Editing a nanobody against a Brachybacterium DUF3168 protein

The target is a DUF3168 domain-containing protein from Brachybacterium, possibly a single domain of it. Every structure here is predicted, and every outcome is computed from the modelled interface rather than measured.

Target sequence: MGFANAQGLVNAHLSEATGLRCVTTIPTTRPDRFVRTIRTGGFLANGVTDVARLTFECWAKSKIDAQADAQQVRAAMLALRGVTLSGVKVHRVEEISAPMDSPDSDSSTPRYVLTHEVYLRGTHRKGQ

Starting nanobody (VHH): EVQLVESGGGLVQAGGSLRLSCVASGIIVEDHVLAWYRQPPGNERDWVATIHKRFRIYADSVKGRFTVSRDNAKNTLYLQMNSLEPEDTATYYCWDRKDDIWGQGTLVTVSS

Residues are numbered sequentially along each chain, without an antibody numbering scheme. The nanobody sits across two helical stretches of the target and the neighbouring loops. In CDR2, His52 hydrogen-bonds to the backbone of target Glu16, Lys53 forms a salt bridge with that glutamate, Phe55 covers the same helix, and Ile57 reaches both helices.

From the framework, Tyr37 joins CDR2's Thr50 in hydrogen-bonding to target Gln72, while Glu44 and Trp47 lean on that second helix. Val33 of CDR1 and Arg97 of CDR3 meet the loop around target Gly19. Each mutant is built from and compared with the parent, the best design so far.

1. Phe55→Glu/Arg97→His replaces a ring lying on target His13, Glu16 and Ala17, and an arginine touching target Gly19 and Leu20. The mutant scores far below the parent and has no reliable pose. A glutamate beside target Glu16 could be repelled, but either edit may be responsible.

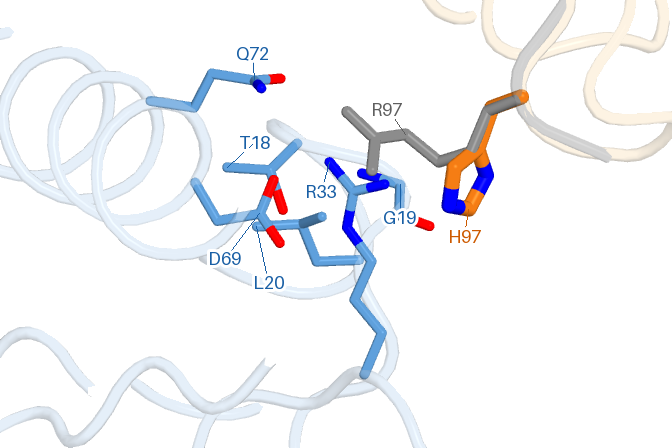
Arg97→His is overlaid on the parent's pose, with the old side chain gray, the new one orange, and target residues including Gly19, Leu20 and Arg33 blue. Only one of the repeated predictions is pictured each time, with dashes for its possible hydrogen bonds; only those that persist from model to model count as bonds in the text.

2. Phe55→Leu/Arg97→Gln changes the same two contacts, keeping position 55 hydrophobic and removing a positive charge near target Arg33. The modelled interaction gets much weaker, and the nanobody cannot be placed with confidence. Any relief of charge repulsion apparently fails to make up for what is lost.

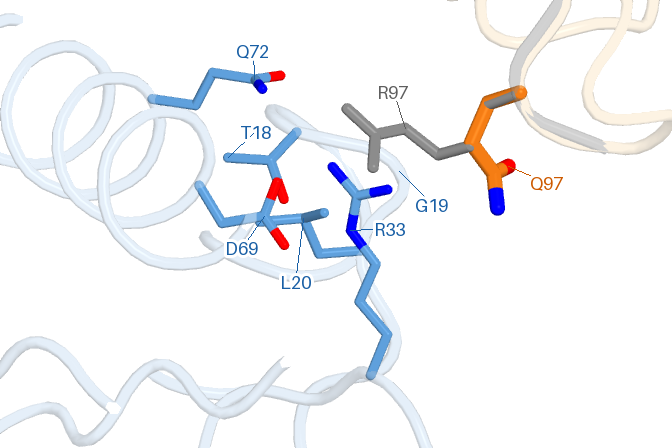
Arg97→Gln is overlaid on the parent's pose near target Gly19, Leu20 and Arg33.

3. Ile57→Leu alters the CDR2 residue resting on target Thr18, Gln72, Ala75 and Ala76. This mutant outperforms the parent in silico and takes its place. Leucine keeps those contacts except Gln72. Since the two side chains are equal in size, moving the branch away from the backbone probably gives a better fit against the small alanines.

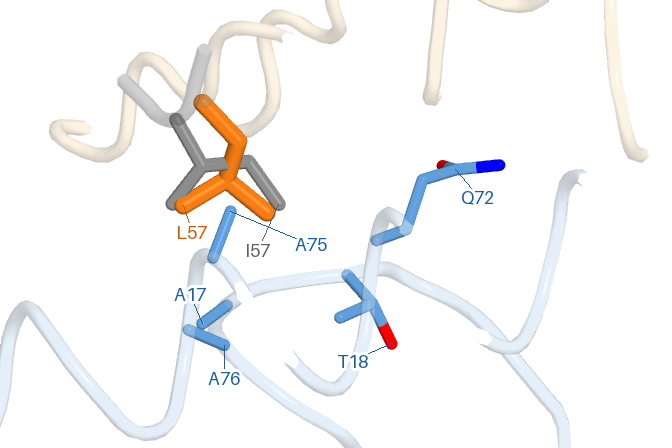
Ile57→Leu appears among target Ala17, Thr18, Gln72, Ala75 and Ala76.

4. Tyr58→Phe/Arg97→Thr edits a CDR2 tyrosine that grazes target Ala75 and the arginine now resting on target Leu20. It scores far below the parent, with no dependable pose. Threonine may be too short to stand in for arginine, though this pair does not separate the edits.

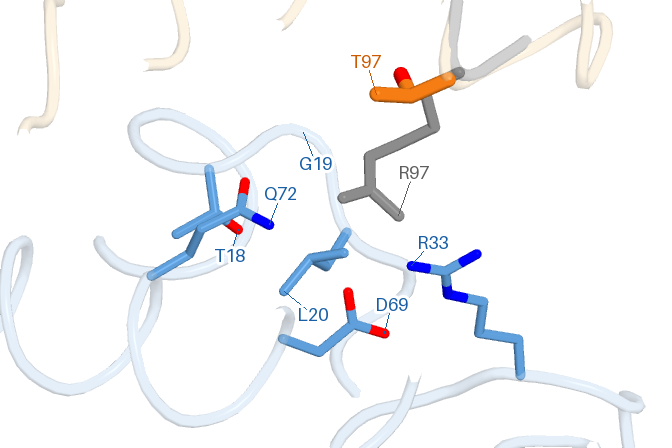
Arg97→Thr is superimposed on the parent's pose beside target Gly19, Leu20 and Arg33.

5. Arg56→Gln/Asp99→Thr neutralizes two residues, in CDR2 and CDR3, that make no lasting contact with the target. The modelled interaction gets stronger, and both edits are carried forward. Neither new residue engages the target steadily, so the contacts do not explain the gain.

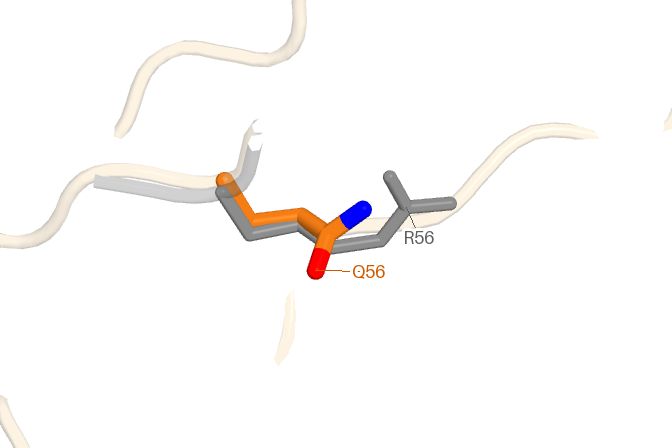
Arg56→Gln is shown with no target residue close enough to draw.

6. Phe55→Gln/Arg97→Glu replaces the ring on target Glu16 and Ala17 and reverses the charge beside target Leu20 and Arg33. The mutant underperforms heavily in silico, and its placement is uncertain. Glutamate might be expected to attract target Arg33, but no benefit shows in this combination.

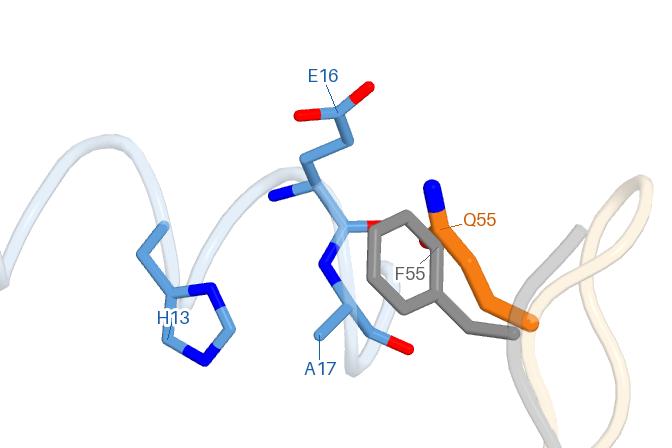
Phe55→Gln is overlaid on the parent's pose by target His13, Glu16 and Ala17.

7. Phe55→Arg changes only the ring that lies on target Glu16 and Ala17. It scores far below the parent. Arg55 touches just Ala17 and forms no salt bridge with Glu16, although binder Trp47 gains contact with target Ala75. This helix face seems to prefer a broad nonpolar surface to a flexible charged chain.

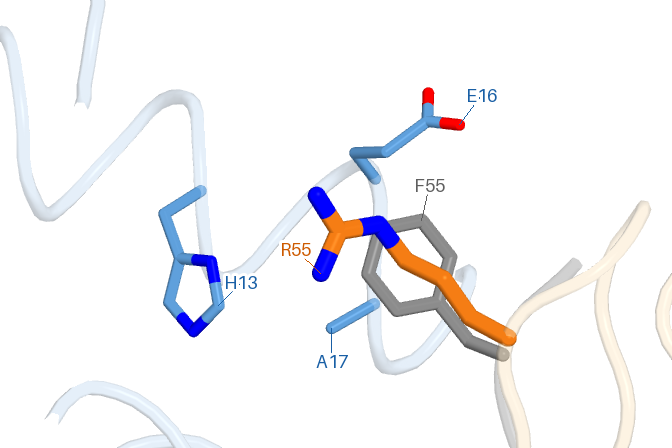
Phe55→Arg is shown with target His13, Glu16 and Ala17.

8. Leu57→Asn/Arg97→Tyr swaps the leucine on target Thr18, Ala75 and Ala76 and the arginine on target Leu20. The modelled interaction becomes far weaker, leaving no trustworthy pose. A polar amide may suit the alanine patch poorly, but its effect is mixed with that of losing Arg97.

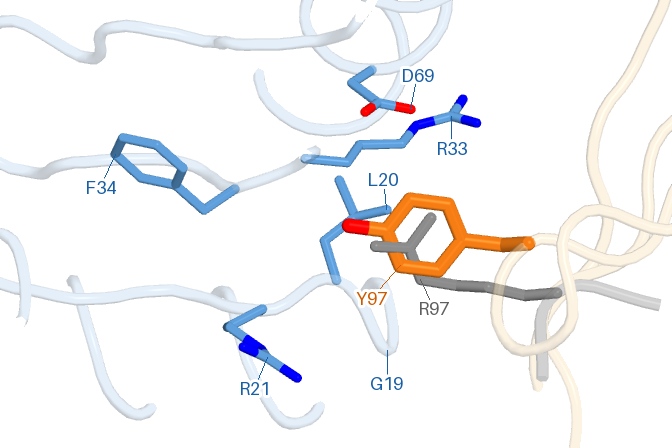
Arg97→Tyr appears near target Gly19, Leu20, Arg21 and Arg33.

9. Arg97→Met, on its own, puts a long neutral chain where arginine lies against target Leu20, close to target Arg33. The mutant falls far below the parent in score and finds no convincing pose. Replacing Arg97 is therefore enough to upset the predicted complex. Its full reach or its guanidinium group probably matters, despite the like charge nearby.

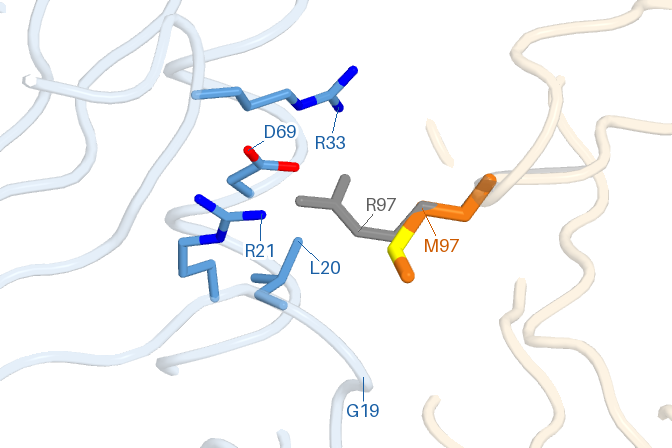
Arg97→Met is superimposed on the parent's pose near target Leu20, Arg21 and Arg33.

10. Val33→Ala/Lys98→Arg trims the CDR1 residue touching target Gly19 and changes a CDR3 residue with no steady contact. It scores above the parent, and both edits are kept. Ala33 only brushes target Thr18 and Gly19, and Arg98 has no lasting partner. A smaller residue at 33 may let its neighbours settle closer, but neither edit can be credited alone.

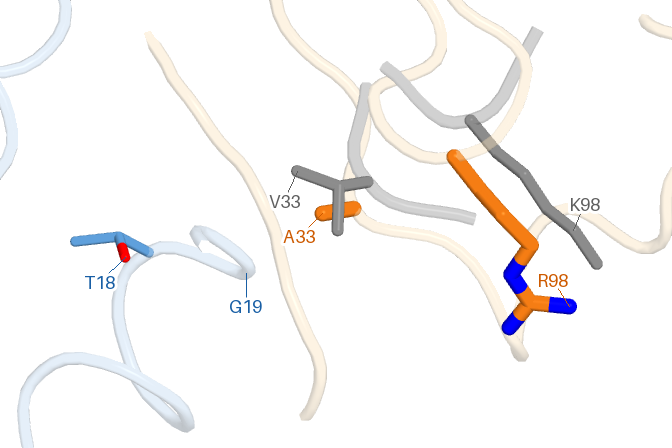
Val33→Ala/Lys98→Arg is shown with target Thr18 and Gly19.

11. Leu57→Val/Arg97→Phe replaces a leucine now touching target Ala17, Thr18, Ala75 and Ala76, and an arginine now lying against both target Leu20 and Arg33. The mutant greatly underperforms in silico, with no reliable placement. As with methionine, hydrophobicity at 97 seems insufficient, and the shorter valine may add to the loss.

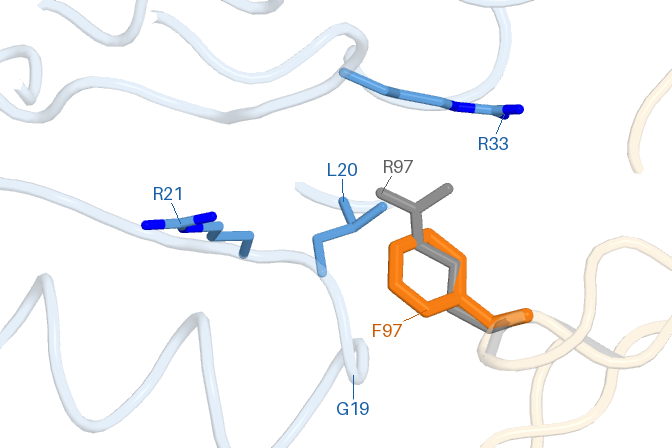
Arg97→Phe is overlaid on the parent's pose beside target Leu20, Arg21 and Arg33.

12. Ala33→Gly/Phe55→Leu removes a methyl that skims target Thr18 and Gly19, and the ring covering target His13, Glu16 and Ala17. The modelled interaction gets much weaker. Gly33 has no steady contact and Leu55 misses His13, though binder His52 picks up target Thr18. Reduced helix coverage, a more flexible CDR1, or both could be the cause.

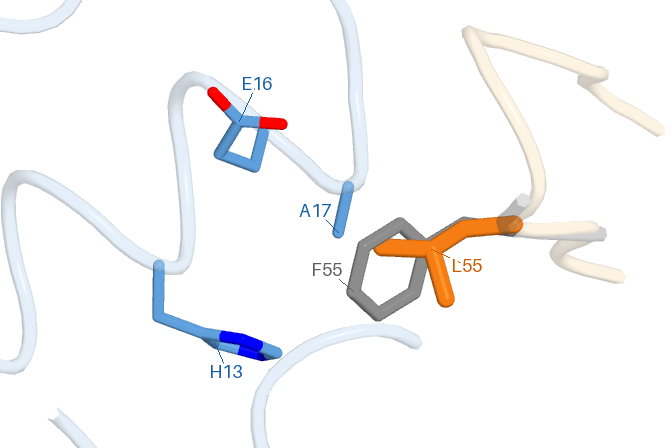
Phe55→Leu appears beside target His13, Glu16 and Ala17.

13. His52→Arg/Arg97→Val changes the histidine hydrogen-bonded to the backbone of target Glu16 and Gly19, and the arginine on target Leu20 and Arg33. It scores far below the parent. The nanobody shifts, neither new residue holds a steady contact, and binder Lys53 loses its salt bridge to target Glu16. The pair probably removes anchors that set the pose.

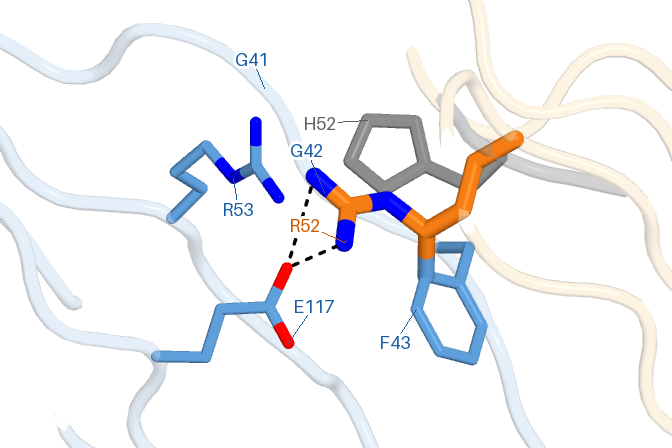
His52→Arg is shown with the parent laid onto the mutant's pose, near target Gly41, Gly42, Phe43, Arg53 and Glu117.

14. Tyr58→Asp/Arg97→Ile exchanges the tyrosine at the edge of target Ala75 and the arginine against target Leu20 and Arg33. In silico it underperforms by a wide margin, and no clear pose emerges. That fits the other Arg97 replacements, while aspartate's share is unknown.

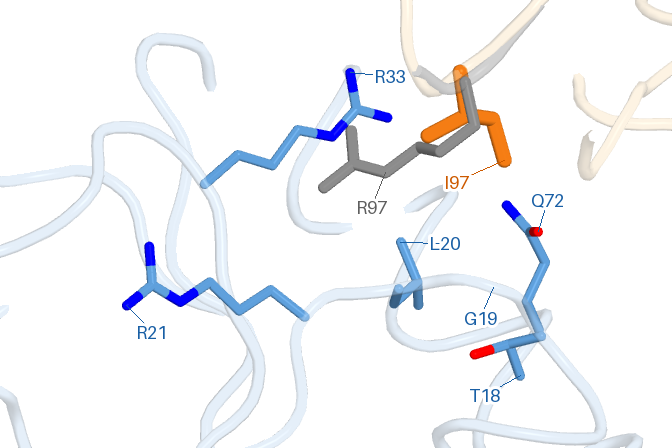
Arg97→Ile is superimposed on the parent's pose by target Gly19, Leu20 and Arg33.

15. Phe55→Tyr/Leu57→Met adds a hydroxyl to the ring on target His13, Glu16 and Ala17, and replaces the leucine spanning target Ala17, Thr18, Ala75 and Ala76. The mutant scores below the parent. Tyr55 keeps the ring's contacts, while Met57 loses Ala76. Looser packing or a poorly accommodated hydroxyl could explain the drop.

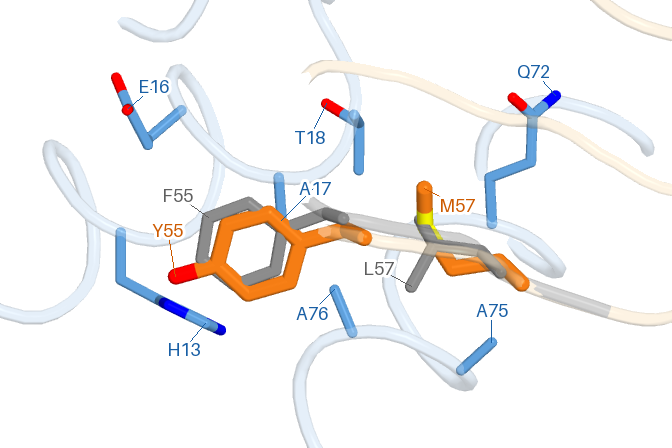
Phe55→Tyr/Leu57→Met appears with target residues including His13, Glu16, Ala17, Ala75 and Ala76.

16. Lys53→Arg/Leu57→Lys alters the salt-bridge partner of target Glu16 and the leucine between the two target helices. The modelled interaction is far weaker, with no credible pose. Burying a charge among alanines is a likely cost, although the edit at 53 may contribute.

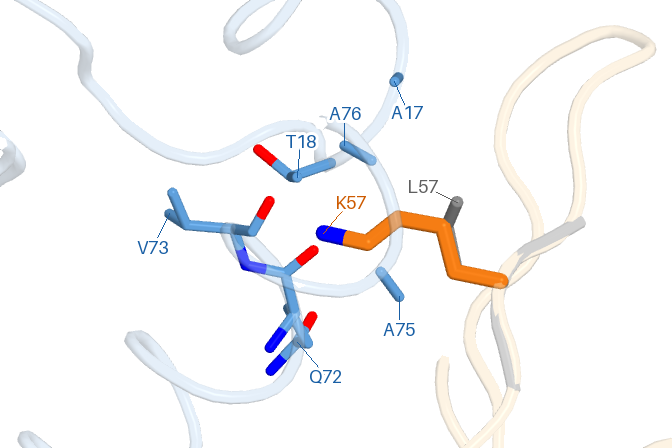
Leu57→Lys is overlaid on the parent's pose among target Ala17, Thr18, Ala75 and Ala76.

17. Phe55→Val puts a small branched side chain in place of the ring on target His13, Glu16 and Ala17. It underperforms the parent in silico. Valine reaches only Ala17, as arginine did, but the penalty is smaller. This suggests that both size and nonpolar character count here.

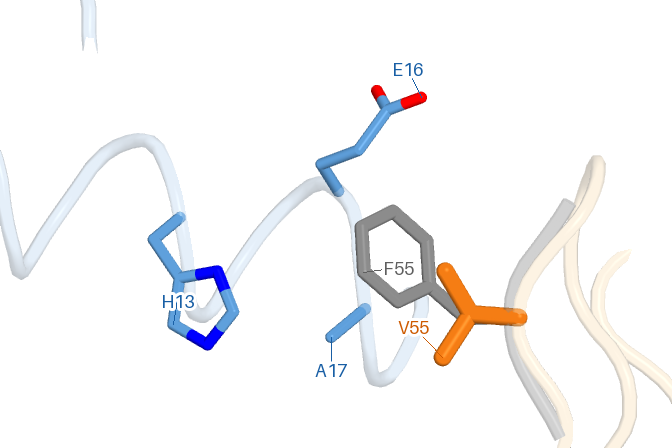
Phe55→Val is shown beside target His13, Glu16 and Ala17.

18. Tyr58→Phe removes the hydroxyl from a ring that lightly touches target Ala75. The mutant scores about level with the parent and is not kept. Phe58 makes the same glancing contact, so the hydroxyl seems dispensable. This points to Arg97→Thr as the likely cause of the loss in mutant 4.

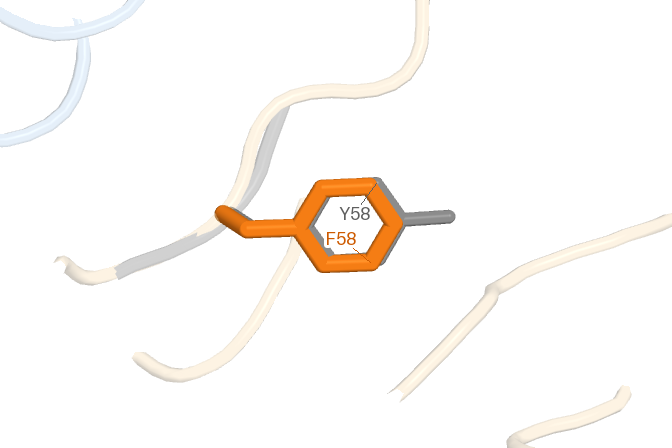
Tyr58→Phe appears with no target residue near enough to draw.

19. Asp31→Lys/Thr99→Asn reverses a CDR1 charge and swaps a polar CDR3 residue, neither in steady contact with the target. The modelled interaction is essentially unchanged, and the parent stays. The new side chains also lack lasting contacts, which probably explains the tolerance.

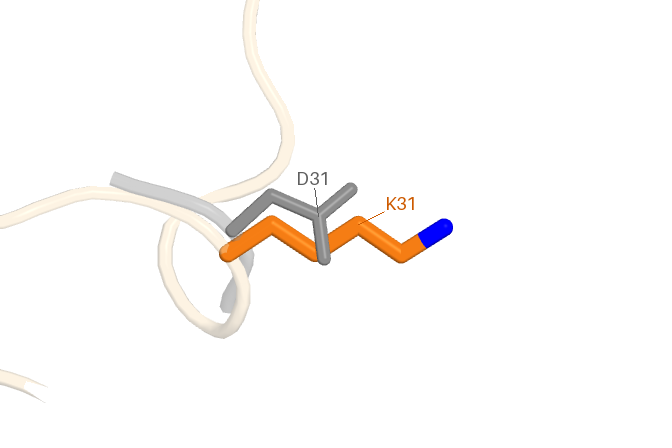
Asp31→Lys is shown with no target residue within drawing range.

The best design is mutant 10, which carries Val33→Ala/Arg56→Gln/Ile57→Leu/Lys98→Arg/Asp99→Thr. It scores far above the starting nanobody, and its interface is predicted with confidence.

Final sequence: EVQLVESGGGLVQAGGSLRLSCVASGIIVEDHALAWYRQPPGNERDWVATIHKRFQLYADSVKGRFTVSRDNAKNTLYLQMNSLEPEDTATYYCWDRRTDIWGQGTLVTVSS

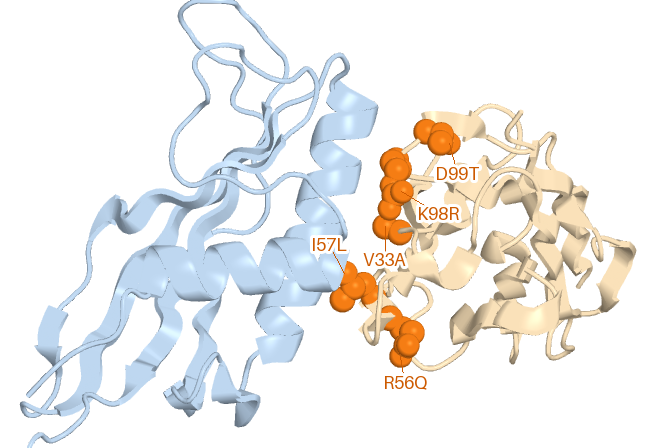
The whole final complex shows the target in pale blue, the binder in pale orange, and side chains that differ from the start as orange spheres.

Against this target, the predictions favor phenylalanine at binder position 55 to cover target His13, Glu16 and Ala17, and leucine at 57 to fit the alanine-rich patch between the helices. They also favor arginine at 97, against target Leu20 and Arg33. Every mutant lacking it scores far lower, although only methionine is tested alone.

Around these, the favored model keeps binder His52 hydrogen-bonded to the target backbone, and binder Tyr37 and Thr50 to target Gln72. Binder Lys53 and Asp60 form salt bridges with target Glu16 and Arg74 respectively, while binder Trp47 lies on the second helix and Trp95 against target Arg33. None of these binder residues is edited alone, so their roles rest mainly on the modelled contacts.

Binder positions 31 and 99 tolerate the polar changes tried, and 58 accepts either tyrosine or phenylalanine. Alanine at 33, glutamine at 56, arginine at 98 and threonine at 99 are favored as parts of paired edits. The predictions argue against shrinking or charging position 55, against removing Arg97 merely because a like charge is near, and, less directly, against polar or charged side chains at 57.